The target is a ribosomal protein eL8/eL30/eS12/Gadd45 domain-containing protein from the TACK group of archaea.

Target sequence: MKILNKSQIEGFLSQVVKKGKIIYGTNEVLEELKGSKAVIVSQSIKPNVRQKLYRDCKKNSIPIIEYDGSSIELGRAIGKNFRISVLSIKSTGGYDLKEILPEVKS

Starting nanobody, numbered sequentially along the chain: DVQLQESGGGLVQAGGSLRLSCAASGSIDDFYAVGWWRQAPGKEREFVARINYWGSIKLADSVKGRFTISIDSAENTLALQMNRLKPEDTAVYYCFAWRENNYWGQGTQVTVSS

Here is the predicted structure of the unmutated complex.
Amino acid sequence: MKILNKSQIEGFLSQVVKKGKIIYGTNEVLEELKGSKAVIVSQSIKPNVRQKLYRDCKKNSIPIIEYDGSSIELGRAIGKNFRISVLSIKSTGGYDLKEILPEVKS
Amino acid sequence: DVQLQESGGGLVQAGGSLRLSCAASGSIDDFYAVGWWRQAPGKEREFVARINYWGSIKLADSVKGRFTISIDSAENTLALQMNRLKPEDTAVYYCFAWRENNYWGQGTQVTVSS
């Protein structure tokens, strides 16, 4: 099992934002949840939103990654100057998603 | 109704190690997340570690590099490996599980002597 630090997640996101597709915002992520490759939540997310995301992501077998930073820091990681409490990776643009997910035993 | 039971607490010298376990009456894989909190005398209960259903881990800053959280699905248990223990780690350690509601164990005492 791989424990990812904040900087590793930020590095991956800076690459994905260039060649992949990221959806951000609570309503946007929830509305487009199916087809998400992974969901990243900041420490700043509201408890009731976190619960909805966990329920829906678990039901649809979508990974949730807990980002150890604020919503300001998460926004900055994808080149935004505003708070982002949750985002979804819809397409990695060819980068290996396993860089930010726990490894599955074979 | 979910029942959680901690074990593995005790007295240990500073620098030592302990492994805590938490047994659940239901399948541990059914929760969104499971984890550990602790409460020292006269202090508020504080977060220690959590692991979600996909294996994403969060640790409190005070225990990063020293504590490891894991799930053993075959044994249906949650574990906390505590290394390089300090007197400041002395507390009652509570297992918790989360799925719509929060569920708590009764706690196990960890005492770290200097």

All structures and binding effects described here are computed predictions, not measurements.

## Mutant 1

In the binder's CDR2, Ser56 hydrogen-bonds to the backbone of target Glu66, and Ile57 rests against target Met1 and Ile3. What do S56P and I57T do together?

They are expected to hurt badly, and the starting design remains the parent. The model finds no reliable placement for the mutant. Proline removes the serine hydroxyl and constrains the loop, while threonine offers less nonpolar surface, but neither swap can be blamed alone.

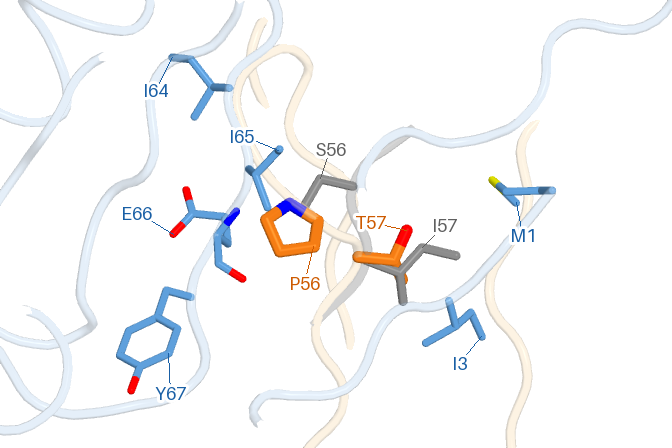
S56P and I57T overlaid on the parent's pose near target Met1, Ile3 and Glu66, with old side chains gray, new ones orange and target residues blue. In every panel, a dashed line is a polar contact in that particular model; the text counts only contacts that most of the models share.

## Mutant 2

Binder Tyr53 lies against target Tyr54, Cys57 and Lys58 and hydrogen-bonds to the backbones of target Lys58 and Ile62. How does Y53L fare alongside its CDR2 neighbors S56G and I57P?

This mutant is far less likely to bind, by the model, and has no dependable pose. Leucine may cover the target helix less well than a flat ring, and proline may distort CDR2.

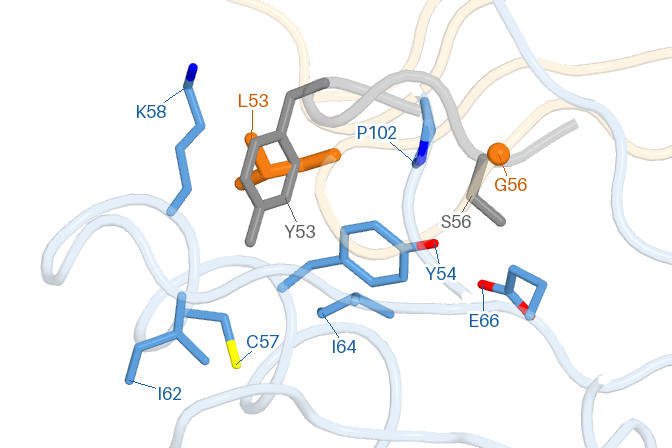
Y53L and S56G overlaid on the parent's pose beside target Tyr54, Lys58 and Glu66.

## Mutant 3

Binder Asn52, in CDR2, touches target Tyr54 and hydrogen-bonds both to it and to the backbone of target Ile64. Ser56 still bonds to the target's Glu66 backbone. What follows from N52F with S56G?

The pair is predicted to be beneficial and becomes the parent. The pose shifts, leaving Phe52 grazing target Tyr54 and Gly56 grazing target Glu103 and Val104. Binder Trp54 now bonds to the Ile64 backbone and packs against target Leu101, and binder Arg99 bonds through its backbone to target Gln51.

Salt bridges from binder Arg50 to target Glu66 and binder Lys58 to target Asp68 disappear, as does a like-charge pairing of binder Asp61 with Asp68. The gain may come from seating Trp54 better.

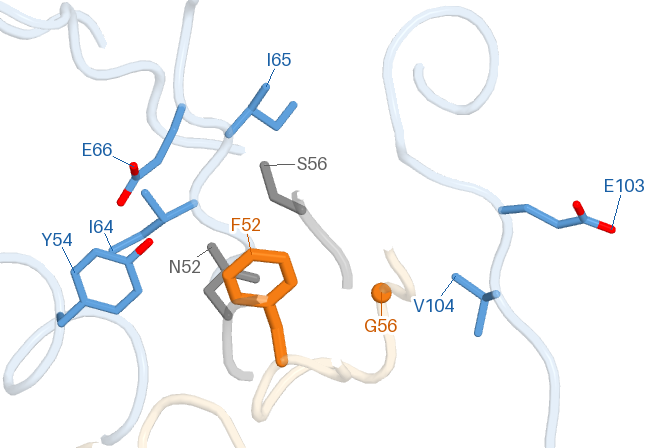
N52F and S56G with target Tyr54, Ile64, Glu66 and Glu103.

## Mutant 4

In this parent, binder Tyr53 keeps its helix contacts and its bond to the target's Ile62 backbone, while Ile57 leans on target Lys105. Do Y53F and I57P help or hurt?

They are expected to hurt greatly, leaving no trustworthy pose. Phenylalanine gives up only a hydroxyl, whereas proline restricts the backbone and removes its NH, making it the likelier cause.

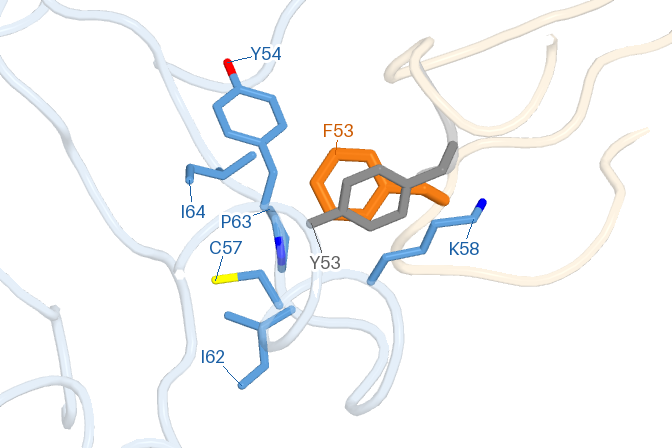
Y53F beside target Tyr54, Cys57, Lys58 and Ile62.

## Mutant 5

Binder Phe31 in CDR1 only brushes target Lys58, and Glu100 in CDR3 only brushes target Gln51. What is the effect of F31L with E100A?

It is predicted to be strongly deleterious, and the model cannot place the mutant with confidence. Such light contacts do not explain the loss; either residue might help shape its own loop.

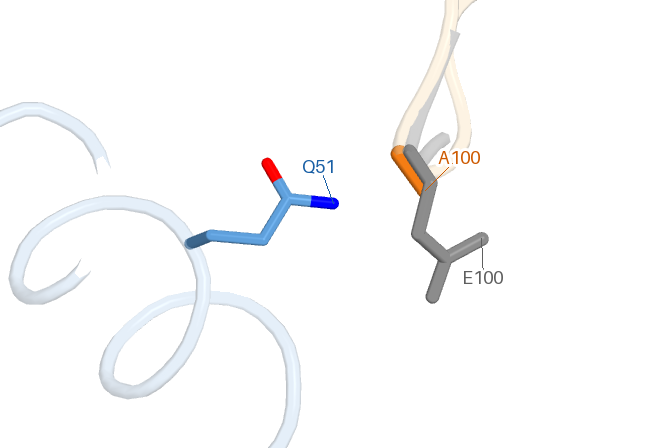
E100A overlaid on the parent's pose next to target Gln51.

## Mutant 6

Binder Ile57 contacts target Lys105, and the backbone of CDR3's Arg99 bonds to target Gln51. How does the parent respond to I57P and R99D?

It becomes much less likely to bind, by the model, and no convincing complex forms. Aspartate could in principle keep a backbone bond, though it reverses the charge. Proline at 57 has now appeared in three poor mutants, suggesting that CDR2 accommodates it badly.

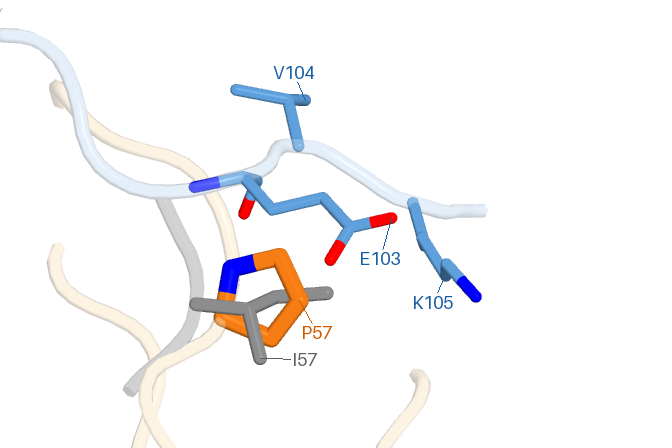
I57P overlaid on the parent's pose near target Glu103, Val104 and Lys105.

## Mutant 7

In CDR1, binder Asp30 skims target Lys58, and Tyr32 lies across target Tyr54, Arg55 and Lys58. CDR2's Ile51 has no lasting target contact. What comes of D30Q, Y32F and I51F?

The combination is predicted to be very harmful. Gln30 and Phe32 keep their predecessors' contacts and Phe51 just reaches target Lys105, but the pose shifts. The contacts give no clear cause. Losing a negative charge and a hydroxyl beside a basic helix may matter, as may the added bulk at 51.

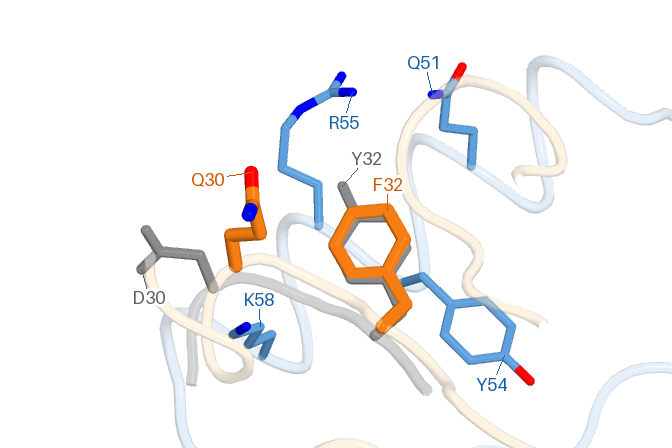
Y32F and D30Q with target Tyr54, Arg55 and Lys58.

## Mutant 8

Binder Tyr32 and Tyr53 both press on target Tyr54 and Lys58, and Tyr53 also bonds to the target's Ile62 backbone. What happens when Y32F and Y53F remove both hydroxyls?

The swaps are expected to hurt severely, with no reliable pose remaining. Y32F also appeared in the previous mutant, so the hydroxyl at 32 may suit the polar Arg55 and Lys58 side of the target helix, although neither mutant isolates it.

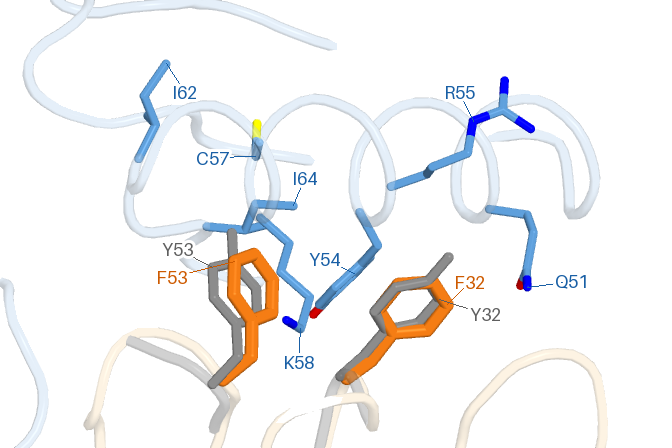
Y32F and Y53F overlaid on the parent's pose by target Tyr54, Arg55, Lys58 and Ile62.

## Mutant 9

Binder Gly56 sits lightly against target Glu103 and Val104, and Ile57 meets target Lys105. Where do G56N and I57V lead?

They lead to a mutant that is far less likely to bind, by the model. Asn56 packs against target Pro102, and Val57 makes slight contact with target Met1. Binder Trp54 loses target Leu101, and binder Arg99 loses its bond to target Gln51. Both contacts arrived with mutant 3, so these swaps may undo part of that fit.

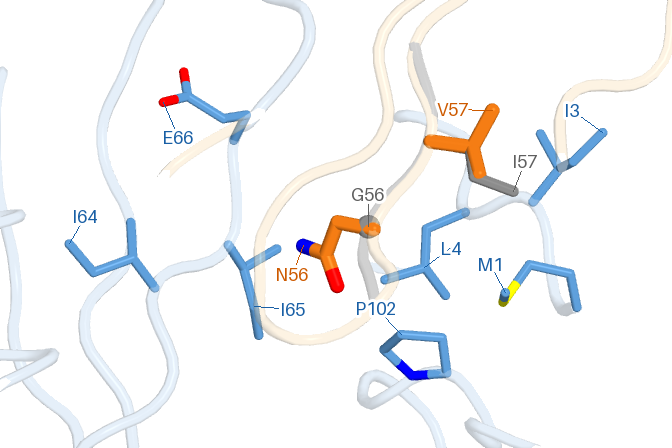
G56N and I57V, with the parent laid onto the mutant's pose, near target Met1, Ile3 and Pro102.

## Mutant 10

Binder Tyr53 sits between the target helix and Ile62, with Ile57 against target Lys105. How do Y53W and I57T change the prediction?

They are predicted to be highly deleterious, and the binder has no credible placement. Tryptophan's double ring may be too large for the space beside target Cys57, though threonine's share is unknown.

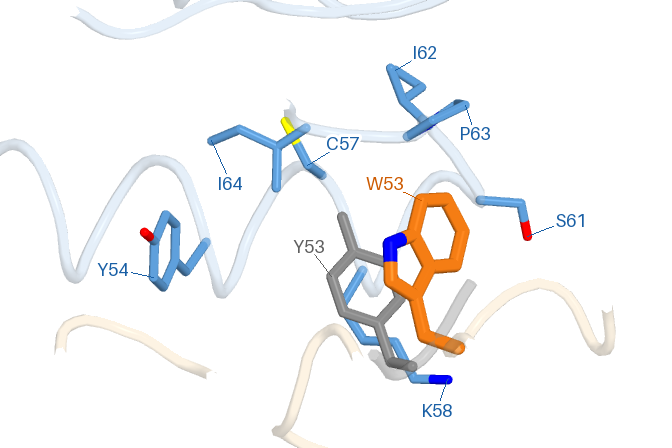
Y53W with target Tyr54, Cys57, Lys58 and Ile62.

## Mutant 11

Neither binder Ala33 in CDR1 nor Asn102 in CDR3 touches the target consistently, while Ile57 contacts target Lys105. What do A33I, I57T and N102D accomplish?

They are expected to help, and this mutant takes over as parent. Ile33 packs against target Tyr54, Thr57 brushes target Pro102, and Asp102 still makes no regular contact. The salt bridges from binder Arg50 and Lys58 to target Glu66 and Asp68 return, and binder Phe52 meets Glu66, while Arg99 loses its backbone bond.

Extra nonpolar cover for Tyr54 is a plausible reason, though no swap is isolated. Threonine at 57 is evidently tolerable here, despite mutants 1 and 10.

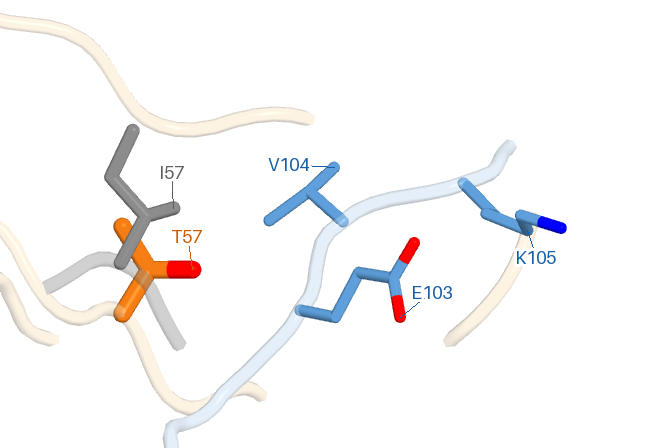
I57T near target Glu103, Val104 and Lys105.

## Mutant 12

Binder Tyr32 spans target Tyr54, Arg55 and Lys58, and Phe52 now packs against target Tyr54 and Glu66. What results from Y32W with F52I?

The pair is predicted to be very harmful, and no pose is dependable. Enlarging one ring while removing another probably spoils the close fit around target Tyr54.

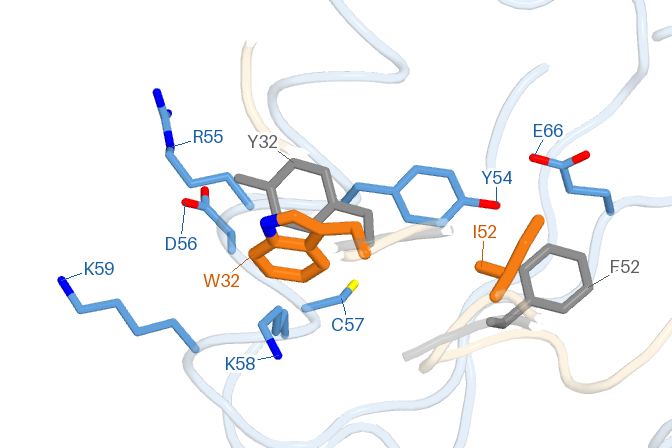
Y32W and F52I overlaid on the parent's pose around target Tyr54, Arg55, Lys58 and Glu66.

## Mutant 13

Binder Ile33 and Tyr53 both contact target Tyr54, with Tyr53 also reaching Cys57, Lys58 and Ile62. How do I33W and Y53G perform?

By the model, binding becomes much less likely, and no reliable complex emerges. Glycine strips away all side-chain packing at 53, and tryptophan may crowd a spot that isoleucine already fills.

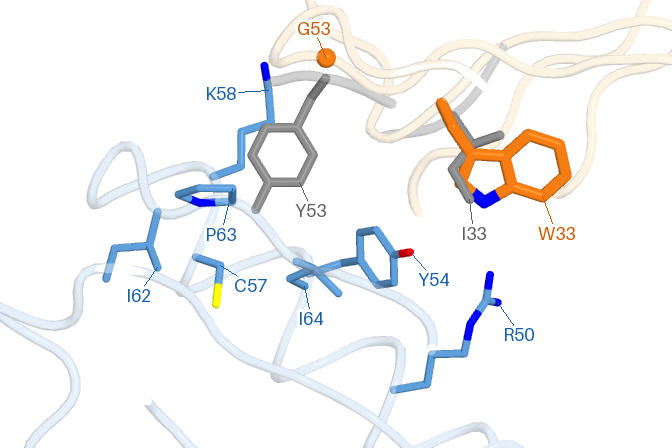
I33W and Y53G overlaid on the parent's pose near target Tyr54, Cys57 and Lys58.

## Mutant 14

Binder Thr57 just touches target Pro102, while CDR3's Trp98 lies along target Arg50, Gln51 and Tyr54. What is the net effect of T57W and W98I?

It is expected to hurt a great deal. Trp57 packs against target Glu103, Val104 and Lys105 and hydrogen-bonds to the Glu103 backbone. Binder Arg99 regains its bond to target Gln51, and the like-charged Arg50 residues of the two chains separate.

However, Ile98 makes no lasting contact, binder Phe52 leaves target Tyr54, and the salt bridge to target Asp68 breaks. New contacts on the target's tail apparently cannot replace those lost on its helix.

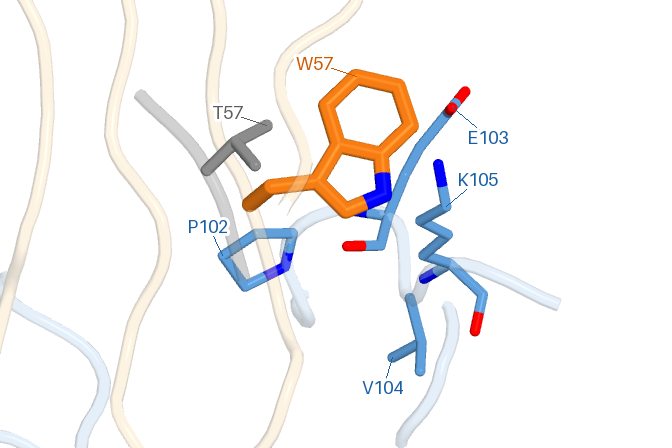
T57W with target Pro102, Glu103, Val104 and Lys105.

## Mutant 15

Binder Asp30 grazes target Lys58, and Tyr32 covers the target helix. CDR2's Trp54 nestles among target Pro63, Ile64, Leu101 and Pro102, bonding to the Ile64 backbone. What do D30E, Y32L and W54E do?

They are predicted to be severely deleterious, with no convincing pose. Glutamate puts a charge into a nonpolar patch, which is probably costly, and leucine lacks both the ring and the hydroxyl of Tyr32.

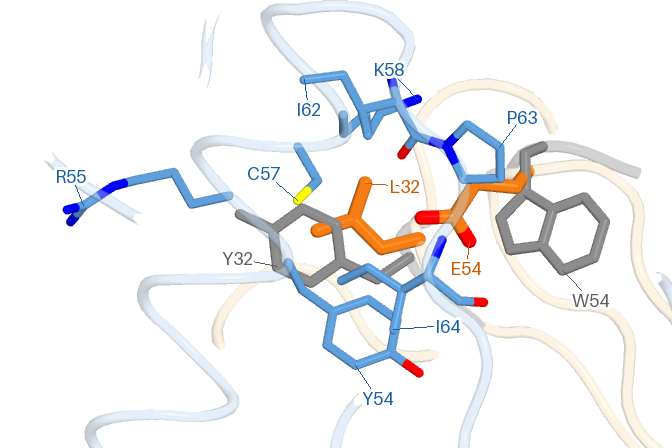
W54E and Y32L overlaid on the parent's pose by target Tyr54, Lys58, Pro63 and Ile64.

## Mutant 16

Binder Asp29, in CDR1, bonds through its backbone to target Lys58. Tyr53 packs against target Tyr54, Cys57 and Lys58 and bonds to the Ile62 backbone. How does D29G fare with Y53F?

This mutant is more likely to bind, by the model, and replaces the parent. Gly29 keeps the bond, which needs no side chain. Phe53 loses the hydroxyl's bond but keeps the helix contacts and adds target Ile64. Binder Phe52 and Trp54 both reach target Ile3, and Trp54 also gains target Ile65.

Broader nonpolar packing may explain the gain, though either swap could be responsible. The losses in mutants 4 and 8 therefore probably reflect the accompanying swaps or the different parent.

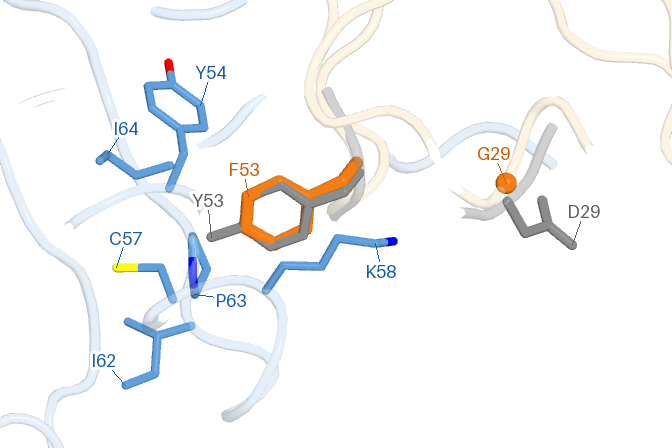
Y53F and D29G with target Tyr54, Cys57, Lys58 and Ile64.

## What the predictions favor

Mutant 16 is the best design overall, carrying D29G, A33I, N52F, Y53F, S56G, I57T and N102D. Its interface is modelled with confidence, and it is predicted to be far more likely to bind than the start.

Final sequence: DVQLQESGGGLVQAGGSLRLSCAASGSIGDFYIVGWWRQAPGKEREFVARIFFWGGTKLADSVKGRFTISIDSAENTLALQMNRLKPEDTAVYYCFAWRENDYWGQGTQVTVSS

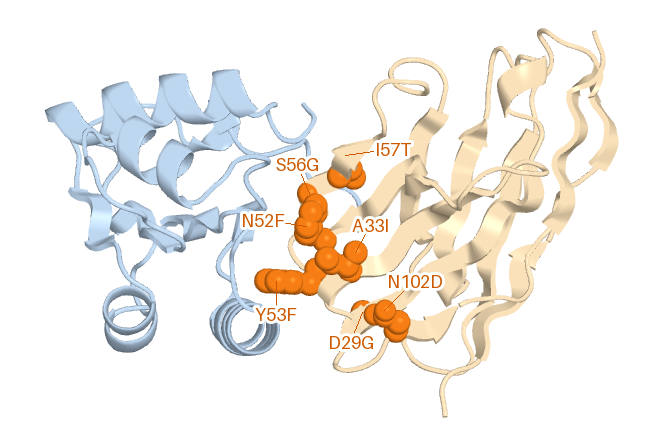
The final complex, with the target pale blue, the binder pale orange and side chains that differ from the start as orange spheres.

The predictions favor surrounding target Tyr54 and its helix with aromatic and nonpolar side chains: binder Tyr32, Ile33, Phe52, Phe53 and Trp98. Position 53 appears to need a single ring, with the hydroxyl optional, whereas every mutant replacing Tyr32 fares poorly. Binder Trp54 fills a second nonpolar patch, formed by target Ile3, Pro63, Ile64, Ile65, Leu101 and Pro102.

Around this core, positive residues at binder 50 and 58 pair with target Glu66 and Asp68. Binder Gly29 and Thr57 bond through their backbones to target Lys58 and Ile3, and glycine suits position 56.

Because every mutant combines swaps, the cautions are inferences. The predictions argue against proline at 56 or 57, tryptophan at 32, 33 or 53, a charge at 54, and giving up Trp98's hold on the helix for contacts with the target's tail.